# Molecular recognition at the basic face of a HEAT repeat protein

A surface crowded with arginine and lysine poses a chemical problem. Its charges are comfortable in water, so a binder must repay the cost of desolvating them while also fitting the nonpolar patches between them. Here that surface belongs to a bacterial HEAT repeat domain-containing protein, and the binder is a helical minibinder of 82 residues.

Target sequence: MIGSADEFVTLRSSGDPAEYRRAAHEEAPLAVWLAVIDGHPEYRKWVAHNKTVPLEVLDLLAGDEDAIVRLRVAGKRKVSDRILRRLADDSHESVRMRVARHRNASRETLRLLEQDSWDEVRKVVRDRLTD

Starting binder: MSKNEVLKEFSEFLREEMEEPIKRGDEEGVLEAVRKAMRKFINKIAPEDIDSLPQFTYAELIDRLDEVNDDLLDAVLHRLFG

All structures and binding outcomes here are computed, and none has experimental support.

Binder helix 3 lies across target Ile68, Leu71, Ser94 and Arg98. Helix 4 runs past target Tyr20, Trp46 and His49, and helix 1 reaches target Glu93 and Trp118. Each variant is built on, and compared with, the best design so far, called the working design.

## 1. L77N and H78Y

Together, L77N and H78Y appear to compromise predicted binding severely. In binder helix 4, His78 hydrogen-bonds to target Arg12 and to the backbone of Arg12 and Ser14. Tyr78 lies against target Ser14, Gly15 and Tyr20 but makes none of those bonds. Binder Asn77 keeps the leucine's contact with target Trp46 and adds a hydrogen bond to His49. The lost histidine bonds are a plausible cause, although either substitution could be responsible.

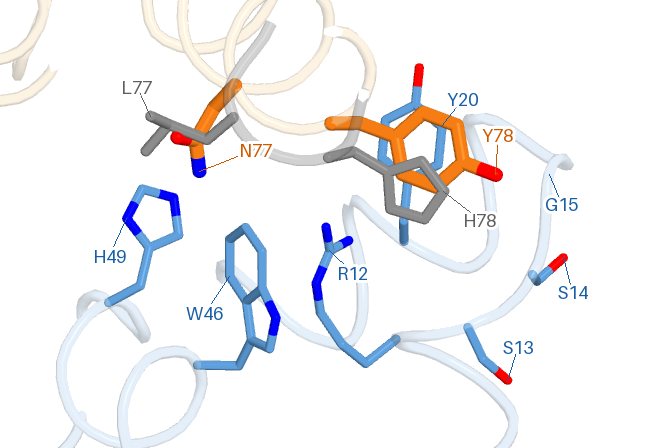
H78Y and L77N near target Arg12, Ser14, Tyr20, Trp46 and His49, with old side chains gray, new ones orange and target residues blue. Only one of the repeated predictions is pictured each time, with dashes for its possible hydrogen bonds; some don't hold up in repeat predictions, and the text doesn't count them.

## 2. A59L

A59L is classified as affinity-enhancing in the prediction. Ala59, in binder helix 3, touches only target Arg98, whereas leucine also reaches Ser94, Met97 and Arg101. The larger side chain probably fills vacant space, since methionine and the aliphatic stems of arginines make good nonpolar partners. The working design now carries A59L.

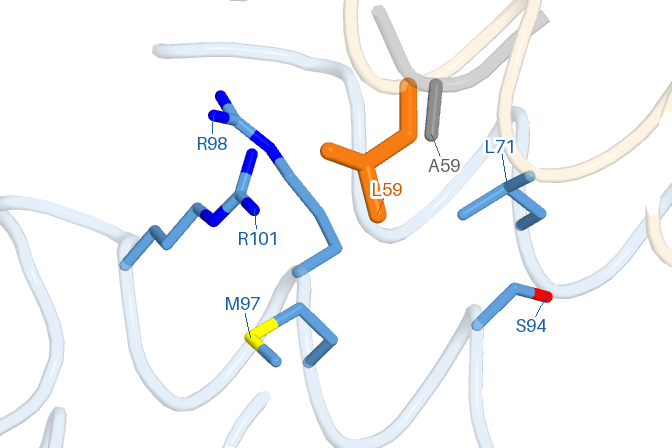
A59L among target Leu71, Ser94, Met97, Arg98 and Arg101.

## 3. Q55V and D74W

Introducing Q55V and D74W sharply decreases predicted affinity, and the model cannot place the binder reliably. Beforehand, Gln55 in binder helix 3 hydrogen-bonds to target Ser94 and the Ala67 backbone. Asp74 in helix 4 forms a salt bridge with target Arg12 and a hydrogen bond with His49. Valine removes a polar group and tryptophan puts bulk into a polar site, but their effects cannot be separated.

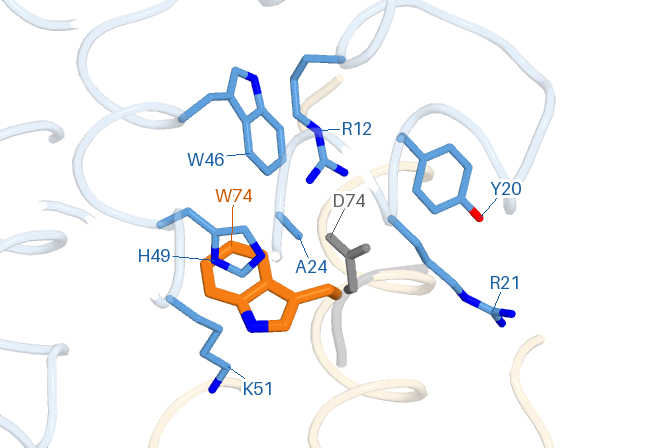
D74W, laid onto the earlier design's pose, near target Arg12, Tyr20 and His49.

## 4. E67R

With E67R on the binder, predicted binding stays level with the working design. Glu67 in helix 3 forms a salt bridge with target Arg77. Arginine still rests against that residue, now bringing like charges together. Tolerance of this reversal suggests that the bridge contributes little, perhaps because water screens it. Glu67 stays.

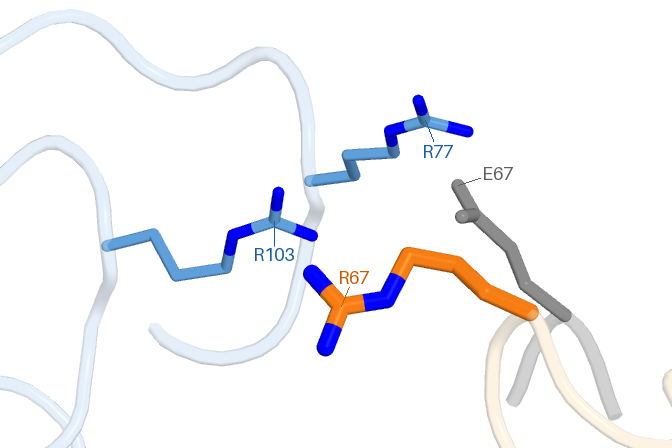
E67R beside target Arg77 and Arg103.

## 5. D70E

The D70E variant's computed affinity is maintained. Aspartate and glutamate at this position in binder helix 4 both pair with target Lys51, whose flexible side chain can presumably accommodate the extra methylene. The substitution is not adopted.

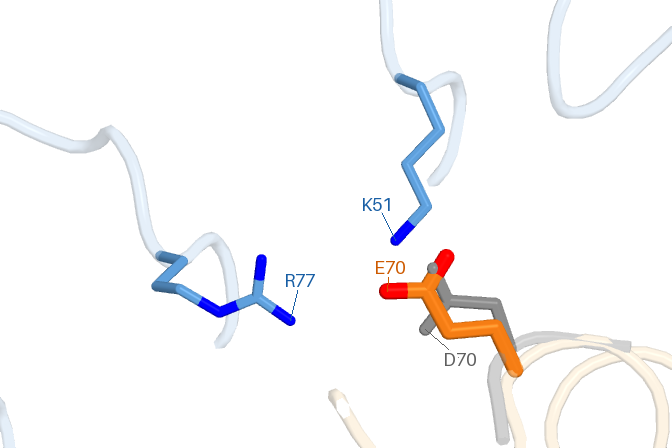
D70E beside target Lys51 and Arg77.

## 6. R15F and D74Q

For the variant with R15F and D74Q, modelled binding deteriorates greatly. Phe15 in binder helix 1 removes a like-charge approach to target Arg101 but finds no lasting partner. Binder Gln74 keeps the hydrogen bond to target His49 and touches Tyr20, Arg21 and His25, while the bridge to Arg12 disappears. The binder shifts, and its Leu7 leaves target Glu93 and Trp118. The longer side chain at 74 may fit poorly, but R15F could equally contribute.

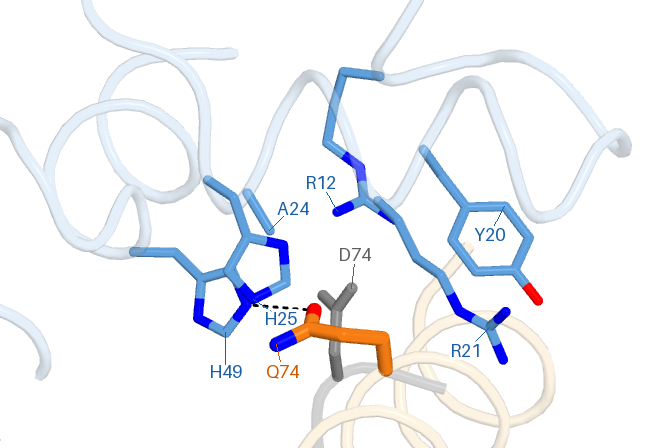
D74Q near target Arg12, Tyr20, Arg21, His25 and His49.

## 7. E67K

E67K appears neutral in the prediction. The binder's lysine gives up the salt bridge to target Arg77, keeps contact with it, and approaches the like charge of target Lys51. As with arginine, the result suggests that charge matters little here. The working design is unchanged.

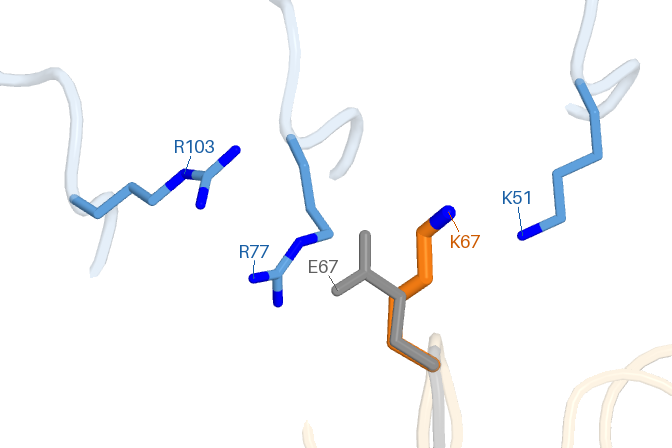
E67K near target Lys51, Arg77 and Arg103.

## 8. K3Y and N4I

The pair K3Y and N4I is classified as reducing predicted affinity. In binder helix 1, Tyr3 replaces the lysine's salt bridge to target Glu93 with a hydrogen bond and nonpolar contact. Ile4 rests on target Trp118, as asparagine does, but binder Leu7 loses touch with that ring. Added hydrophobicity may fail to repay the lost ion pair, though neither substitution is tested alone.

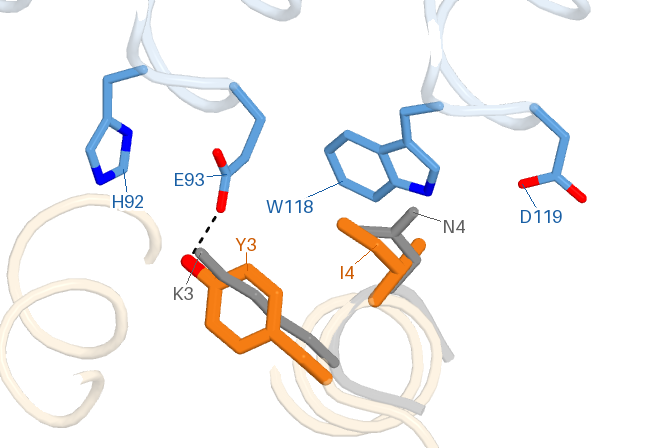
N4I and K3Y near target Glu93 and Trp118.

## 9. L59E and F81Q

Introducing L59E and F81Q greatly decreases predicted affinity and leaves no dependable model of the complex. Binder Leu59 had been nestled among target Ser94, Met97, Arg98 and Arg101, while Phe81 in helix 4 only grazed target Lys45, Trp46 and Arg72. Glutamate might seem suited to the arginines, but burying a carboxylate in place of leucine is probably costly. F81Q could also do harm, for instance by disturbing the binder's fold.

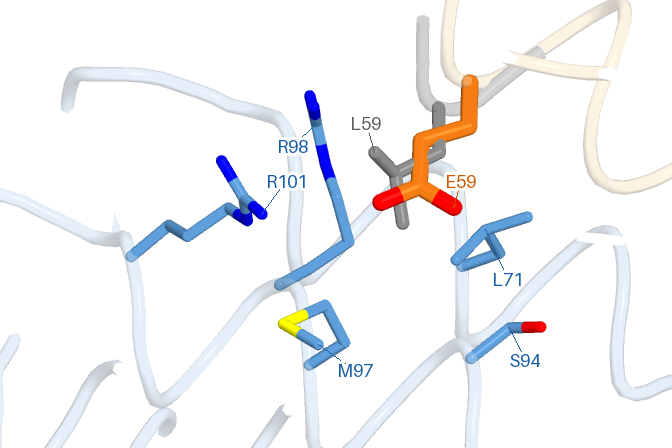
L59E with target Met97, Arg98 and Arg101.

## 10. Q55L and F56L

With Q55L and F56L on the binder, predicted binding rises above that of the working design. In helix 3, Leu55 gives up the glutamine's hydrogen bonds and lies against target Ala67, Ile68 and His92. Leu56 loses the phenylalanine's packing against target Glu93, Ser94, Met97 and Trp118, but a backbone hydrogen bond to Ser94 appears. Binder Tyr58 now meets target Ile68, and Leu59 meets Leu71, suggesting that the helix settles better onto this nonpolar patch. Both substitutions join A59L in the working design.

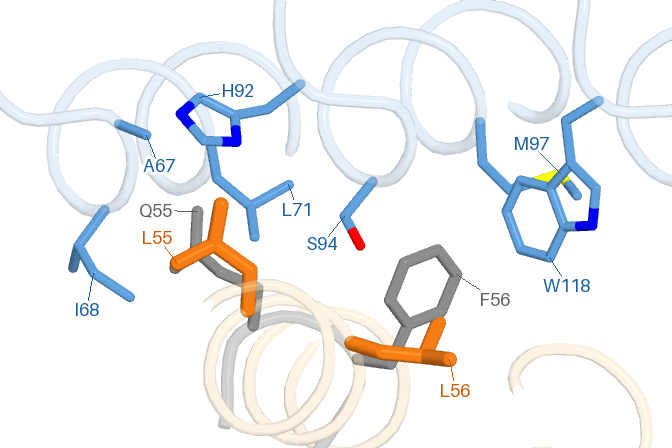
Q55L and F56L near target Ala67, Ile68, His92, Ser94 and Trp118.

## 11. E60V

The E60V variant's predicted affinity is maintained. Glu60 in binder helix 3 pairs with target Arg101, and valine makes no persistent contact in its place. This bridge seems dispensable, possibly because binder Asp63 can also pair with Arg101. Glu60 is retained.

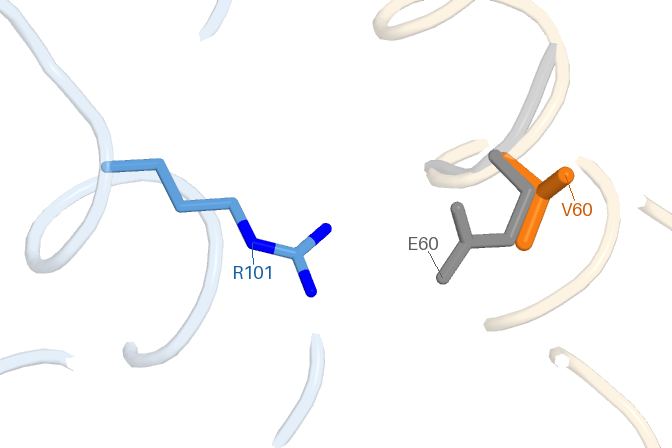
E60V beside target Arg101.

## 12. D74N

For the D74N variant, modelled binding persists essentially unchanged. The binder's asparagine converts the salt bridge with target Arg12 into a hydrogen bond, keeps the contacts with His49 and Tyr20, and bonds to the Tyr20 backbone. Negative charge therefore seems unnecessary. Compact size and hydrogen bonding may matter more, which would fit the paired tryptophan and glutamine variants. Asp74 stays.

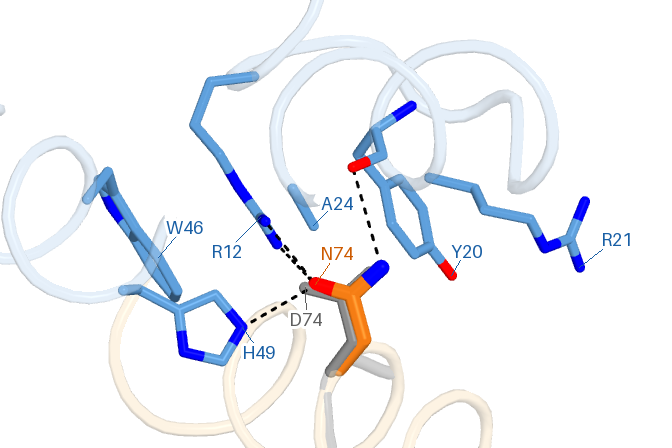
D74N among target Arg12, Tyr20 and His49.

## 13. L55F and G82S

L55F with G82S appears to compromise predicted binding heavily. Binder Phe55 keeps the leucine's partners and adds target Leu71 and Ser94, while terminal residue 82 only brushes target Trp46 as either glycine or serine. In helix 1, binder Lys3 loses its bridge to target Glu93, and Asn4 leaves Ser117 and Trp118. The bulky ring may lever that helix away, although a role for G82S is not excluded.

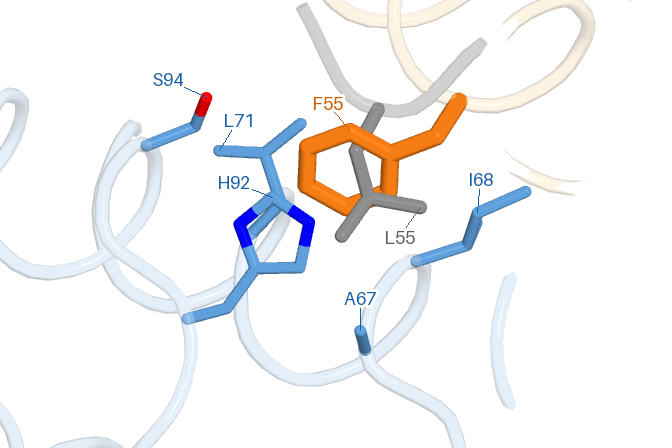
L55F among target Ala67, Ile68, Leu71, His92 and Ser94.

## 14. D70L

D70L is classified as affinity-neutral in the prediction. The binder's leucine still lies along target Lys51 but forfeits the salt bridge and a hydrogen bond to His25. Binder Asp71 takes up a bond to His25, which may compensate. Position 70 thus seems permissive, and the working design keeps aspartate.

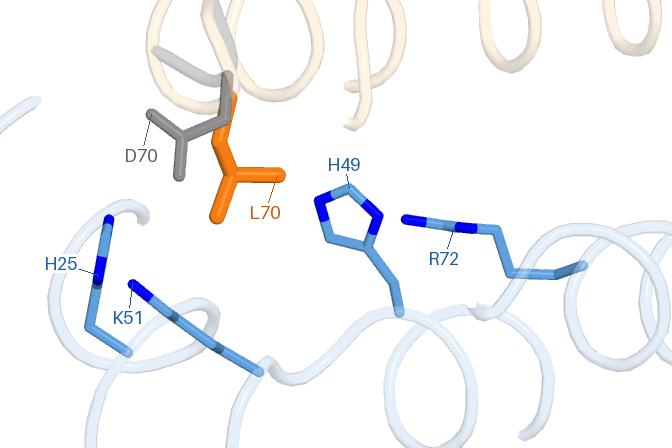
D70L near target His25 and Lys51.

## 15. L55Q

Introducing L55Q decreases predicted affinity. The restored binder glutamine touches target Ile68, Leu71 and His92, but loses Ala67 and does not regain its earlier hydrogen bonds. Because Leu56 remains, this reversion isolates a benefit of Leu55 in this background. A polar amide is probably a poorer match for the largely nonpolar patch.

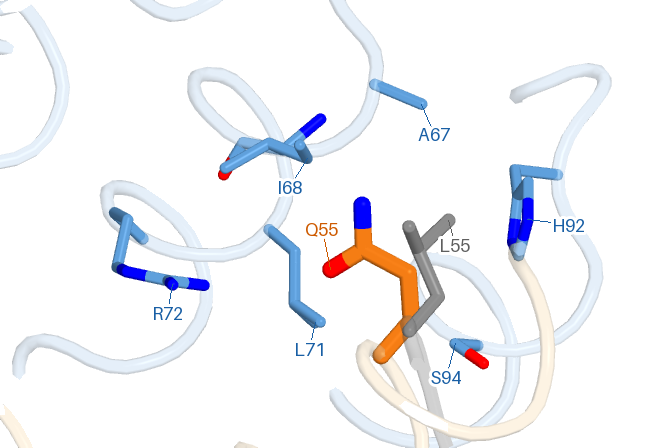
L55Q near target Ala67, Ile68, Leu71 and His92.

## 16. A75P and L77D

With A75P and L77D on the binder, predicted binding falls far below that of the working design. Position 75 has only marginal target contact with either residue, but proline lacks the amide hydrogen that helix 4 needs for regular backbone bonding. Binder Asp77 gains a salt bridge to target Arg72 while placing charge against Trp46. Helix distortion, desolvation or both could outweigh the new bridge.

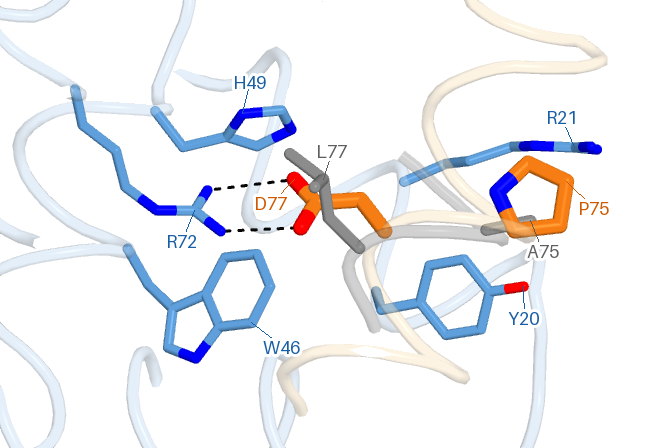
L77D and A75P near target Tyr20, Arg21, Trp46 and Arg72.

## 17. L73S

The L73S variant's computed affinity is maintained. Leu73 in binder helix 4 only skims target His49 and Arg72, and serine makes no sustained contact, so there is probably little to lose. The substitution is not carried forward.

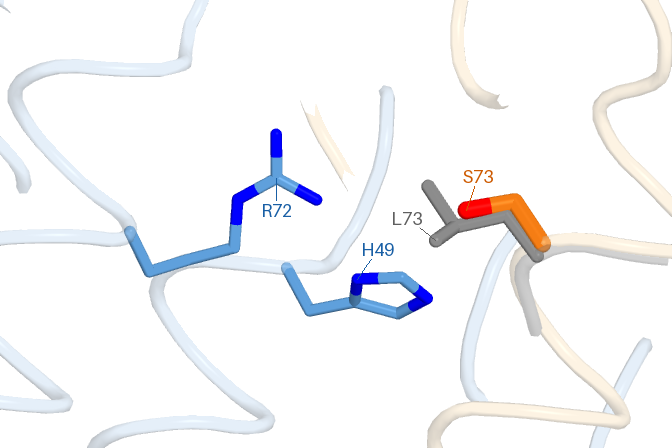
L73S near target His49 and Arg72.

## What the target asks of a binder

The best design is variant 10, carrying Q55L, F56L and A59L, and its predicted binding is far better than that of the starting design.

Final binder: MSKNEVLKEFSEFLREEMEEPIKRGDEEGVLEAVRKAMRKFINKIAPEDIDSLPLLTYLELIDRLDEVNDDLLDAVLHRLFG

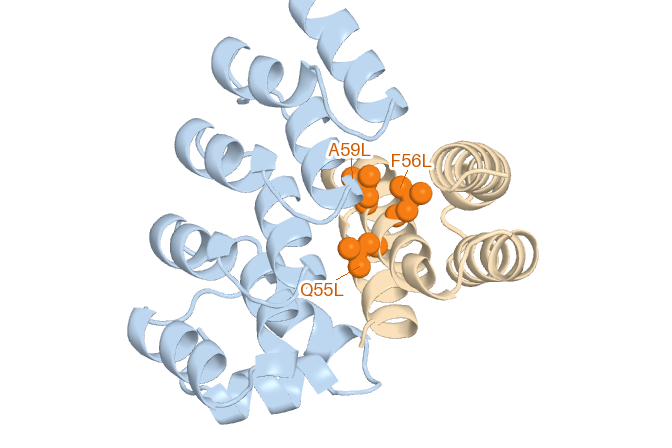
The final complex, with the target pale blue, the binder pale orange and side chains that differ from the start shown as orange spheres.

The predictions favor a nonpolar centre on binder helix 3. Leucine at 59 suits target Leu71, Met97 and the stem of Arg98, and leucine at 55 suits Ala67, Ile68 and His92. Leu56 accompanies them, though its separate contribution is unresolved.

Around this centre, the favored design keeps a small hydrogen-bonding residue at binder position 74, either aspartate or asparagine, facing target Arg12 and His49. It also keeps Lys3 against target Glu93, Leu77 against Trp46 and His78 against Arg12, on the weaker evidence of paired substitutions. Binder Asp63 and Asp66 pair with target Arg98 and Lys51 respectively, but are untested. The salt bridges at binder positions 60, 67 and 70 each seem dispensable, as does leucine at 73.

The predictions disfavor glutamine at binder position 55 alongside Leu56. With less certainty, they also warn against an aromatic ring at 55, charge at 59, larger side chains at 74, polar residues at 77 and proline within helix 4. Despite this target's positive charge, the predicted gains come from well-fitted aliphatic side chains.